Reading a minibinder interface on a coenzyme A pyrophosphatase

The target is a coenzyme A pyrophosphatase from the Bacteroidota/Chlorobiota group. Its site combines helices, loops and strands, with exposed hydrophobic side chains among polar and charged groups. The binder is a 78-residue miniprotein that meets it with its first and third helices. All structures and binding outcomes here are computed predictions, not assay measurements.

Target sequence: MHNNNEIKNRLLKAFRNDLPGSASQLKMIPESRLNISFDIDAEKIKKSAVLLLLFPENGSFQLLFIKRANDGGRHSGQIAFPGGKFEIDDNNLINTALRETEEEIGINKVYVEILKSLTPLIIPVSNFSVKPFVGMIDTKPEIKMNSDEVQKVYGLDIRDILTAKRIEKTFKVRNQTITAPFYIFDEFEIWGASAMILSEFADLLKTEFT

Starting binder sequence: QSEEENRRVLRLVYALAYKANEEMFQAEFKNFEEMKRTHLAKKKEKRAKLEGLATPSQMEIFDKLMLFIYLVYKQDFQ

Predicted complex (target, then binder):
């Protein structure tokens, strides 16, 4: 029998280990992204941050995901971690992740302890980088969704993350057929940036949980 | 080159470019000049592994990735 303190201590131990790095991320890269030409404009590289938020539930911990609102934008309806673009008043990317999380799902940032940053996810075709941060709250948070940005919040048990399987799927995006690796869970599936980030997180957990 | 071989080489291009910058930025640097010198040396080392395998266009992707990833890491360097 494991209790929250035992599982929490094992999580903290995992987060002290060296990051698996881009090798884990690349396991989930859509192959269509490999042969895309891009331009480099150093002054226009956009920074963003996401929060991998852990909270206790059901004798274990869950990782929080959101489903983006169906607003017609390019990220409409996607399953992602809470987060967003850096703004000058944030001063740093941790503050970006915390501000966006509070804005999107109402979680008071003062209760979030940042435990680790993961390997930056670098998206050359969009001139974007995403800095992922792992955070923790001691109790299950109260969610107050901003319906303009978020239509649903999910919790995913870390035990399901540890056993997640890479499954290739073929689907259509804007009249193009794409084959990409997915993680498929009971309530949702993820691919692309979120799946690449989750891949590193899962490999980091496996340093202590398998 | 077949399409299958093309994809295999591109995966190597990505793996080398990303890992080179990750490995490099695990170290500490006295100043940005040392950082740049180390980056260029690392790029040369990894680029050599692609000679004879990568097409000119694939090598261009490698060169662009090396620079883009470096710039992202440099922004976050403390």

Each design is made from, and compared with, the best one so far, called the reference, which is initially the starting binder. Changes always name binder residues, and the partners they touch belong to the target.

The first design is Arg11Val, in the first helix, where the arginine forms a salt bridge with target Glu31 and lies near the like-charged Arg166. Predicted binding is greatly reduced, and the change is dropped. The model cannot place this binder with confidence, so new contacts cannot be read. Losing the salt bridge is a plausible cause.

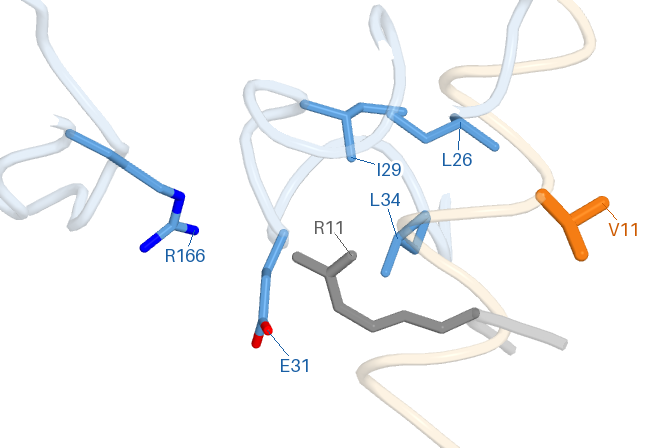
Arg11Val overlaid on the starting pose near target Glu31, Leu34 and Arg166, with the old side chain gray, the new one orange and target residues blue. In every panel, a dashed line is a polar contact in that particular model; only those that persist from model to model count as bonds in the text.

Arg7His alters another salt-bridge partner of target Glu31, one turn earlier. Predicted binding is about the same, and the reference stays. Histidine lies against Glu31 and hydrogen-bonds to it, which seems an adequate substitute.

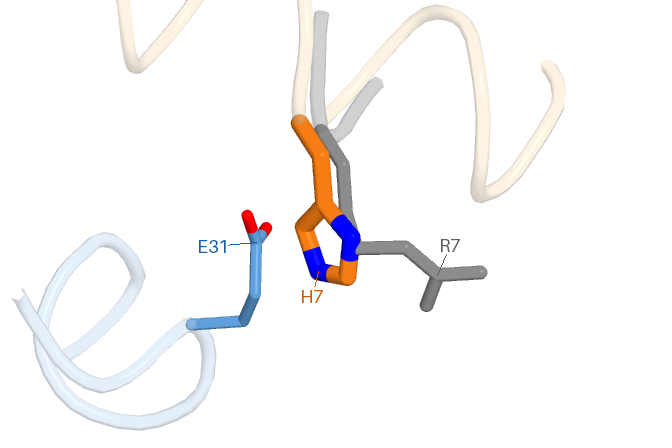
Arg7His beside target Glu31.

Val72Trp enlarges a third-helix residue that rests on target Ile45, Ile122 and Ser129. This design is predicted to bind better and becomes the reference. The indole lies against Lys47 and Ser129, while binder Asn21 gains a hydrogen bond to the backbone of target Pro120 and binder Tyr14 one to that of Asn35. The benefit may come partly from this resettling.

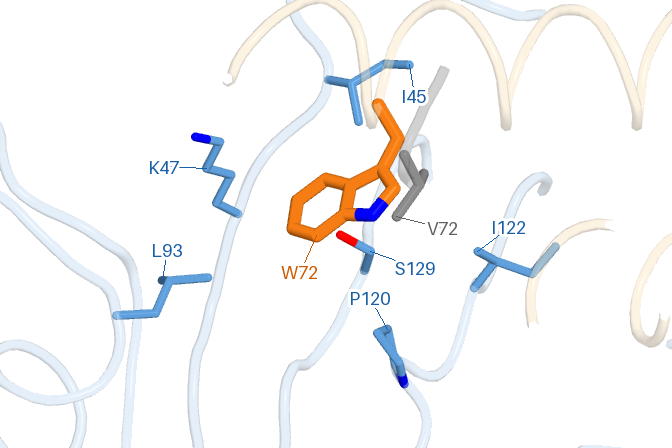
Val72Trp among target Ile45, Lys47, Ile122 and Ser129.

Next comes Tyr18Trp + Phe25Lys + Trp72Val. Tyr18 touches target Leu26 and Ile122 and hydrogen-bonds to the latter's backbone, Phe25 covers Leu118, Thr119 and Pro120, and Trp72 meets Lys47 and Ser129. The result is expected to be a much weaker binder and is discarded. Trp18 reaches further, to Ile29 and Met196 among others, but Lys25 keeps only Pro120 and Val72 only Ser129. Crowding at 18 or lost aromatic cover at 25 could be responsible.

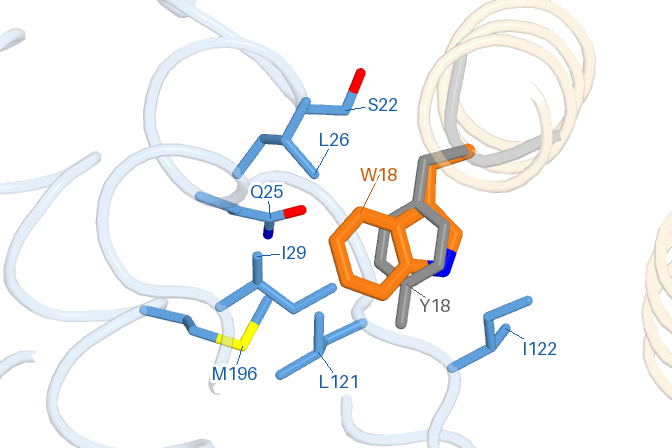
Tyr18Trp with target Leu26, Ile29, Leu121, Ile122 and Met196.

In Tyr14Val + Asn21Asp + Leu71Tyr, the outgoing tyrosine touches target Leu34 and bonds to the Asn35 backbone, the asparagine bonds to the Pro120 backbone and touches Ile122, and the leucine sits on Ala42 and Ile45. By the model, this design is less likely to bind, and it is set aside. Val14 keeps Leu34, Asp21 only grazes its partners, and Tyr71 shifts to Ile40 and Ala42. Both hydrogen bonds vanish, a possible cause, since neither valine nor charged aspartate has a side-chain donor.

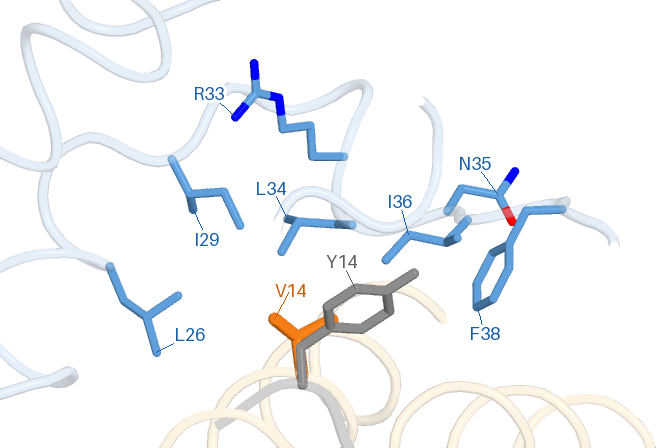
Tyr14Val near target Leu34, Asn35 and Phe38.

Tyr18Phe removes the hydroxyl from the ring that touches target Leu26 and Ile122 and bonds to the Ile122 backbone. Predicted binding is essentially unchanged, so the reference holds. Phenylalanine keeps the packing without the hydrogen bond, suggesting that the bond contributes little.

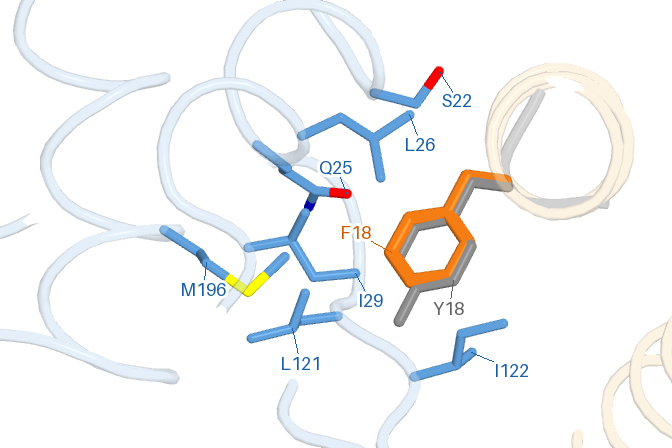
Tyr18Phe between target Leu26 and Ile122.

Glu22Leu replaces a first-helix glutamate that touches target Gly21 and Thr119 and hydrogen-bonds to both the backbone and side chain of Ser22. The design is predicted to bind worse and is not kept. Leucine preserves the packing but cannot accept hydrogen bonds, which probably explains the loss.

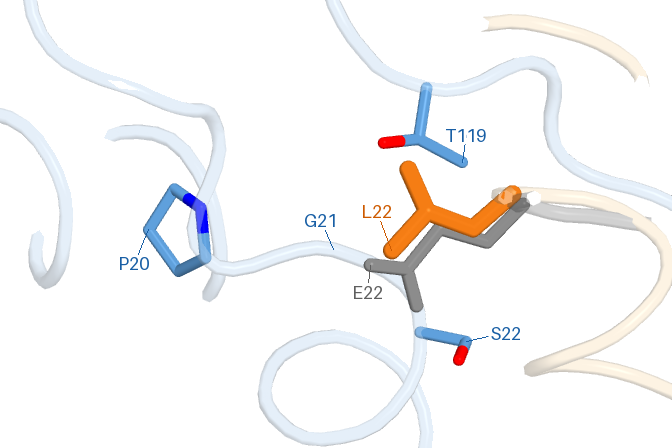
Glu22Leu beside target Gly21, Ser22 and Thr119.

Arg11Gln + Glu22Lys + Leu71Lys alters the arginine on target Glu31 and Leu34, the glutamate bonded to Ser22, and the leucine on Ala42 and Ile45. The model finds it far less likely to bind, and the reference stands. Gln11 only brushes Leu34. Lys22 bonds instead to the backbone of Leu19 and Pro20, and Lys71 to that of Ile40 and Ala42. These new bonds apparently cannot replace the links to Glu31 and Ser22, in keeping with the earlier single changes.

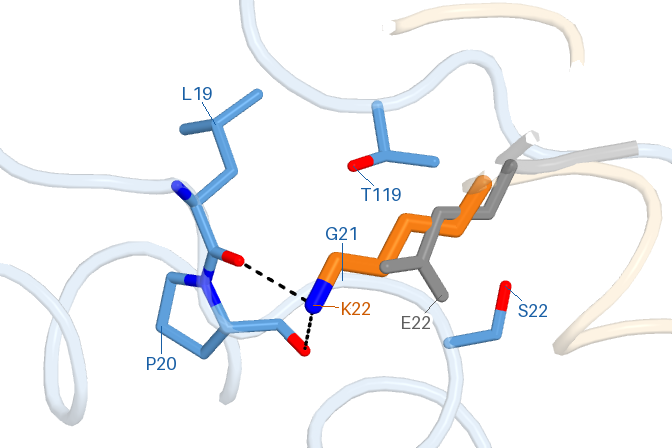
Glu22Lys with target Leu19, Pro20, Gly21 and Ser22.

Tyr18Leu + Lys30Glu + Trp72Val changes the tyrosine on target Leu26 and Ile122, a loop lysine with no lasting target contact, and the tryptophan on Lys47 and Ser129. Predicted binding is improved, and all three changes pass into the new reference. Leu18 touches Ile122, Val72 touches Ser129, Glu30 stays clear of the target, and binder Gln75 gains a hydrogen bond to the backbone of target Ile45. A compact hydrophobe may suit position 18, but no change is isolated and the contacts do not settle the cause.

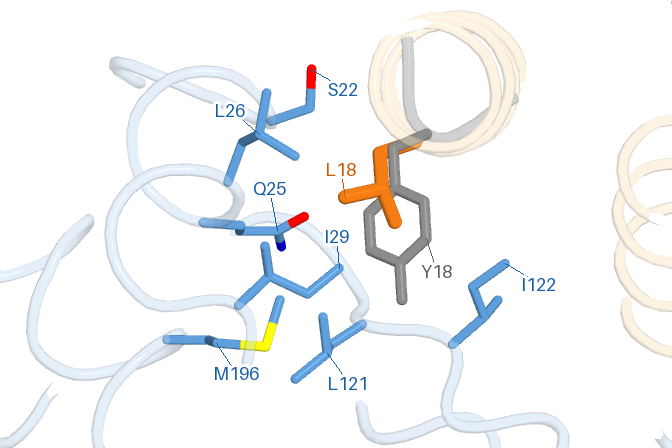
Tyr18Leu near target Leu26 and Ile122.

Leu65Met + Phe68Thr + Gln75Asp falls entirely in the third helix. Leu65 touches target Phe38 and Pro124, Phe68 nestles among Ile40, Ile45, Ile122, Pro124, Asn127 and Phe128, and Gln75 bonds to the Ile45 backbone. This is expected to be a weaker binder and is dropped. Met65 keeps Pro124 and Asp75 forms a salt bridge with Lys47, but Thr68 reaches only Ile122. Emptying that largely hydrophobic pocket is the likeliest cost.

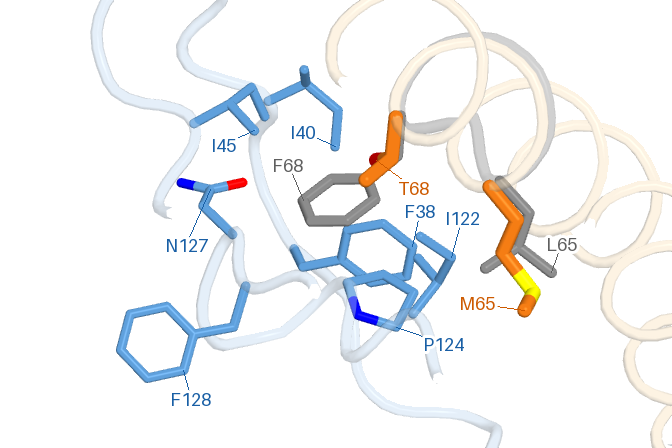
Phe68Thr + Leu65Met with target Phe38, Ile40, Ile45, Ile122 and Pro124.

Ala15Lys lengthens a first-helix residue that scarcely reaches target Leu26. The prediction hardly moves, and alanine stays. Lysine does lie against Leu26, but such a flexible, peripheral contact probably adds little.

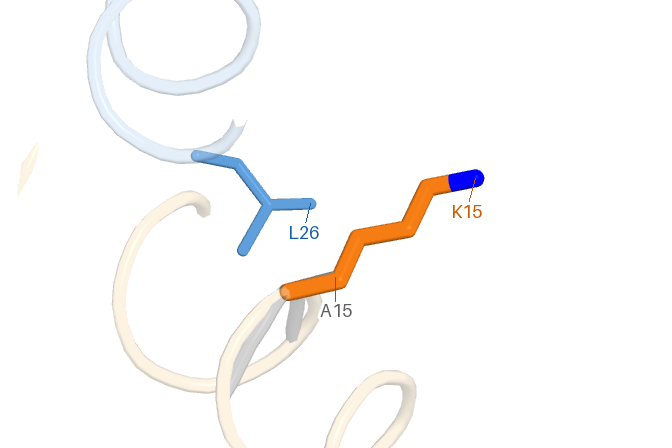
Ala15Lys beside target Leu26.

Ile69Leu reshapes a third-helix side chain resting on target Ile122. The design is predicted to bind about as well as the reference, which remains. Leucine only skims Ile122, so a close fit here seems unnecessary.

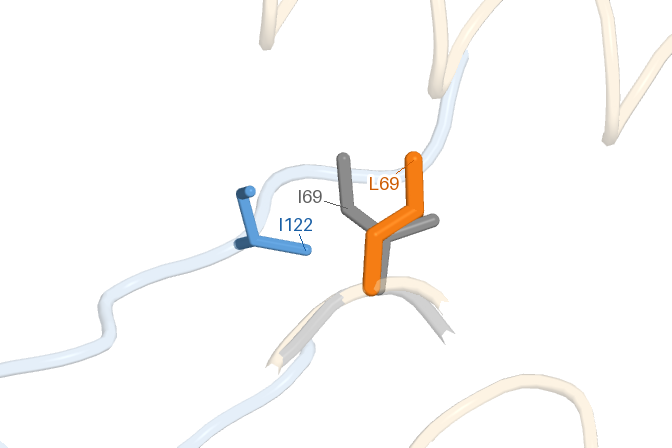
Ile69Leu beside target Ile122.

In Glu22Asp + Phe25Trp + Ile61Met, the glutamate bonds to target Ser22 and touches Gly21 and Thr119, the phenylalanine covers Leu19 and Leu118 through Pro120, and the isoleucine grazes Leu34 and Phe38. Predicted binding is reduced, and none is adopted. Asp22 keeps the Ser22 bonds, Trp25 adds Lys131, and Met61 reaches Phe38. Both Asp22 and Trp25 lose Thr119, however, perhaps a sign of poorer fit along this loop.

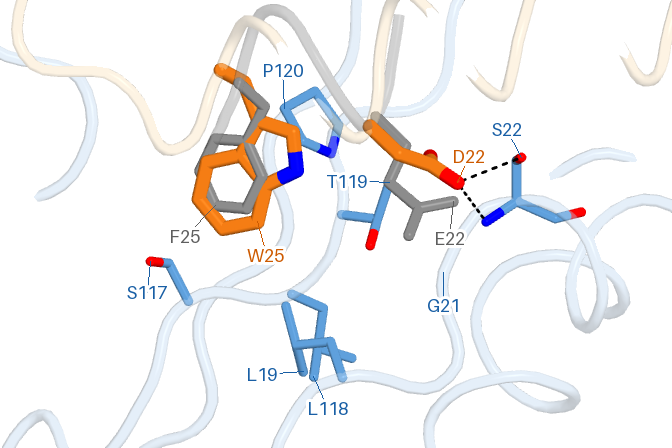
Phe25Trp + Glu22Asp along target Leu19, Gly21, Ser22 and Leu118 through Pro120.

Arg7Lys changes an arginine that, in this reference, lies against target Glu31 without a salt bridge. The model rates binding as about equally likely, so arginine is retained. Lysine does form the bridge, suggesting again that charge pairing from this position matters little.

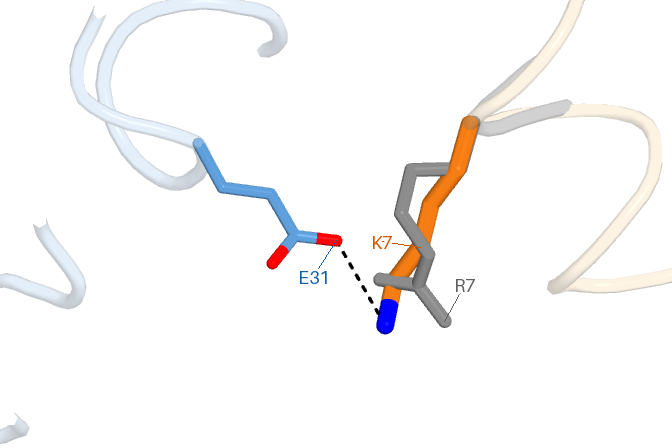
Arg7Lys beside target Glu31.

Ile61Ala trims a third-helix residue in only faint contact with target Leu34 and Phe38. Predicted binding stays level, and the reference is unaltered. Alanine makes no lasting contact, but there was presumably little to lose.

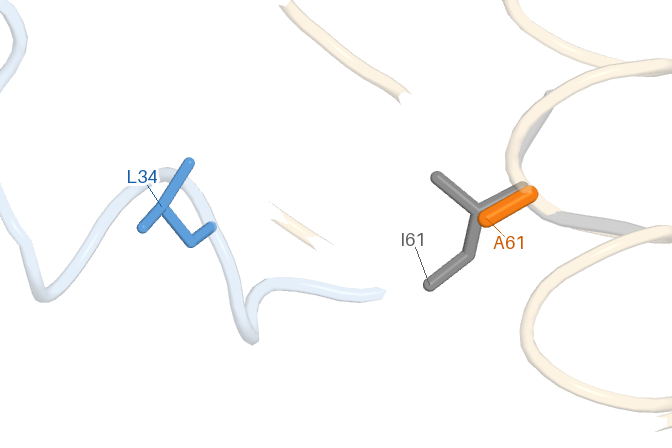
Ile61Ala near target Leu34.

Leu65Asn puts a polar group where leucine touches target Phe38 and Pro124. It is expected to be a comparable binder and is not carried forward. Asparagine only brushes these residues and Ile122, so the leucine's packing appears dispensable.

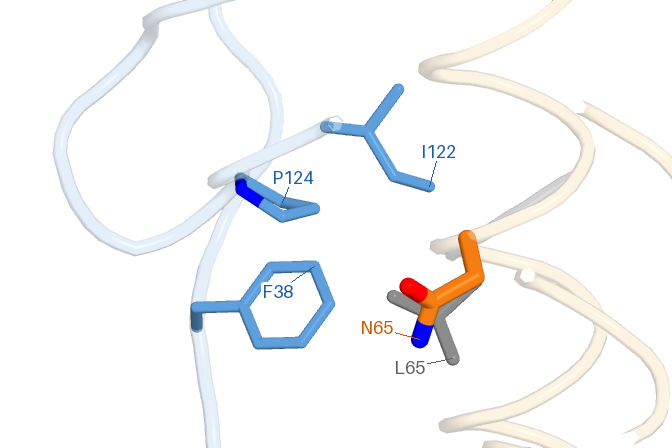
Leu65Asn near target Phe38, Ile122 and Pro124.

Leu10Phe + Tyr14Ser + Glu22Asp changes the leucine on target Leu34 and Asn35, the tyrosine on Ile29 and Leu34, and the glutamate on Gly21, Ser22 and Thr119. The design is predicted to bind worse and is discarded. Phe10 keeps the leucine's partners, Ser14 hardly reaches the target, and Asp22 again holds Ser22 but loses Thr119. Shortening either 14 or 22 could account for the decline.

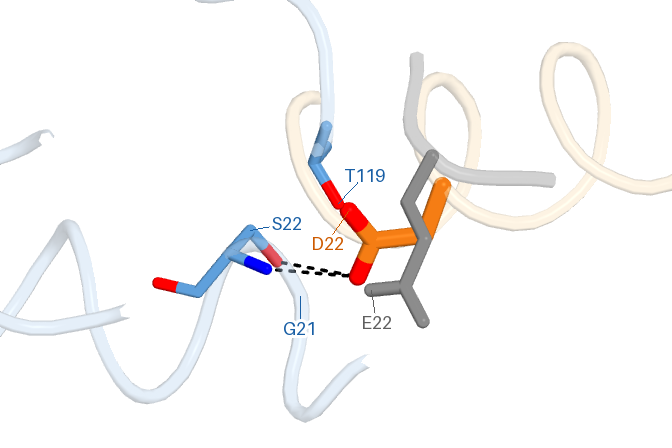
Glu22Asp with target Gly21, Ser22 and Thr119.

Leu10Arg + Leu18Glu + Tyr73Glu replaces the leucine on target Leu34 and Asn35, the leucine on Ile122, and a tyrosine that grazes Pro120. By the model it is less likely to bind, leaving the reference in place. Arg10 bonds to Asn35 but loses Leu34, Glu18 makes only faint contacts, and Glu73 none that persist. Charged groups probably suit the nonpolar Leu34 and Ile122 poorly.

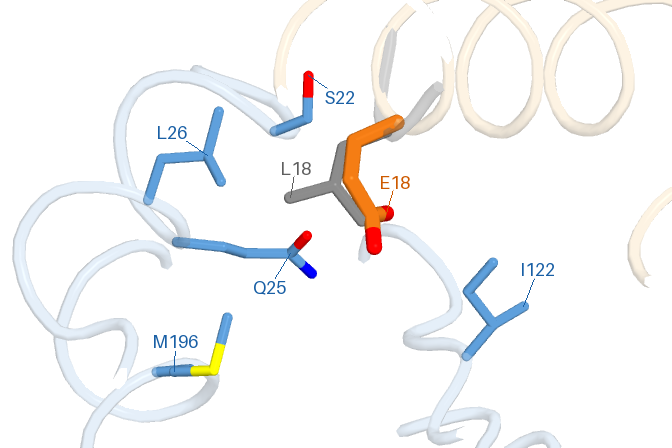
Leu18Glu near target Ser22, Leu26 and Ile122.

The best design overall is the one made by Tyr18Leu + Lys30Glu + Trp72Val. Because position 72 returns to valine, it differs from the start only by Tyr18Leu + Lys30Glu, yet it is predicted to bind far better, with a confidently modelled interface.

Final binder sequence: QSEEENRRVLRLVYALALKANEEMFQAEFENFEEMKRTHLAKKKEKRAKLEGLATPSQMEIFDKLMLFIYLVYKQDFQ

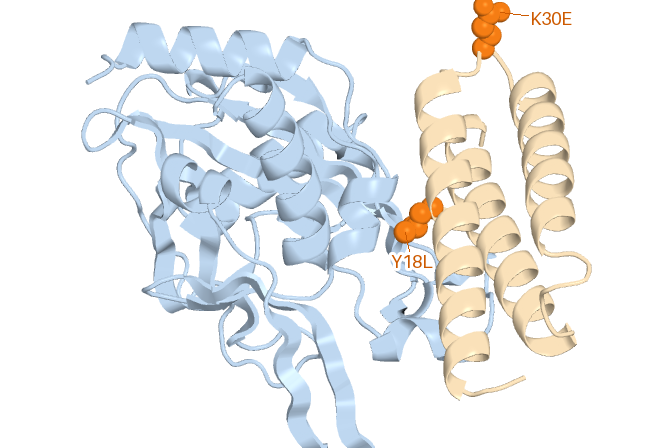
The final complex, with the target pale blue, the binder pale orange and side chains that differ from the start as orange spheres.

The predictions favor a binder with Arg11 paired to target Glu31 and Glu22 hydrogen-bonded to target Ser22, the positions best supported by single changes. Combined changes suggest keeping hydrophobic cover around these anchors: Leu10 and Tyr14 on target Leu34, a moderately sized hydrophobe such as Leu18 on Ile122, Phe25 over Leu118 through Pro120, and Phe68 in the pocket by Ile40, Ile45 and Pro124. Binder Asn21 supplies a donor to the target's Pro120 backbone, while position 72 can hold valine or tryptophan, depending on the other residues. Positions 7, 15, 61, 65 and 69 tolerate the single changes tried. The model argues against removing the charge at 11 or the acceptor at 22 and, less certainly, against shrinking 14, 22 or 68, enlarging 18 or 25 to tryptophan, or placing charges at 10, 18 or 25.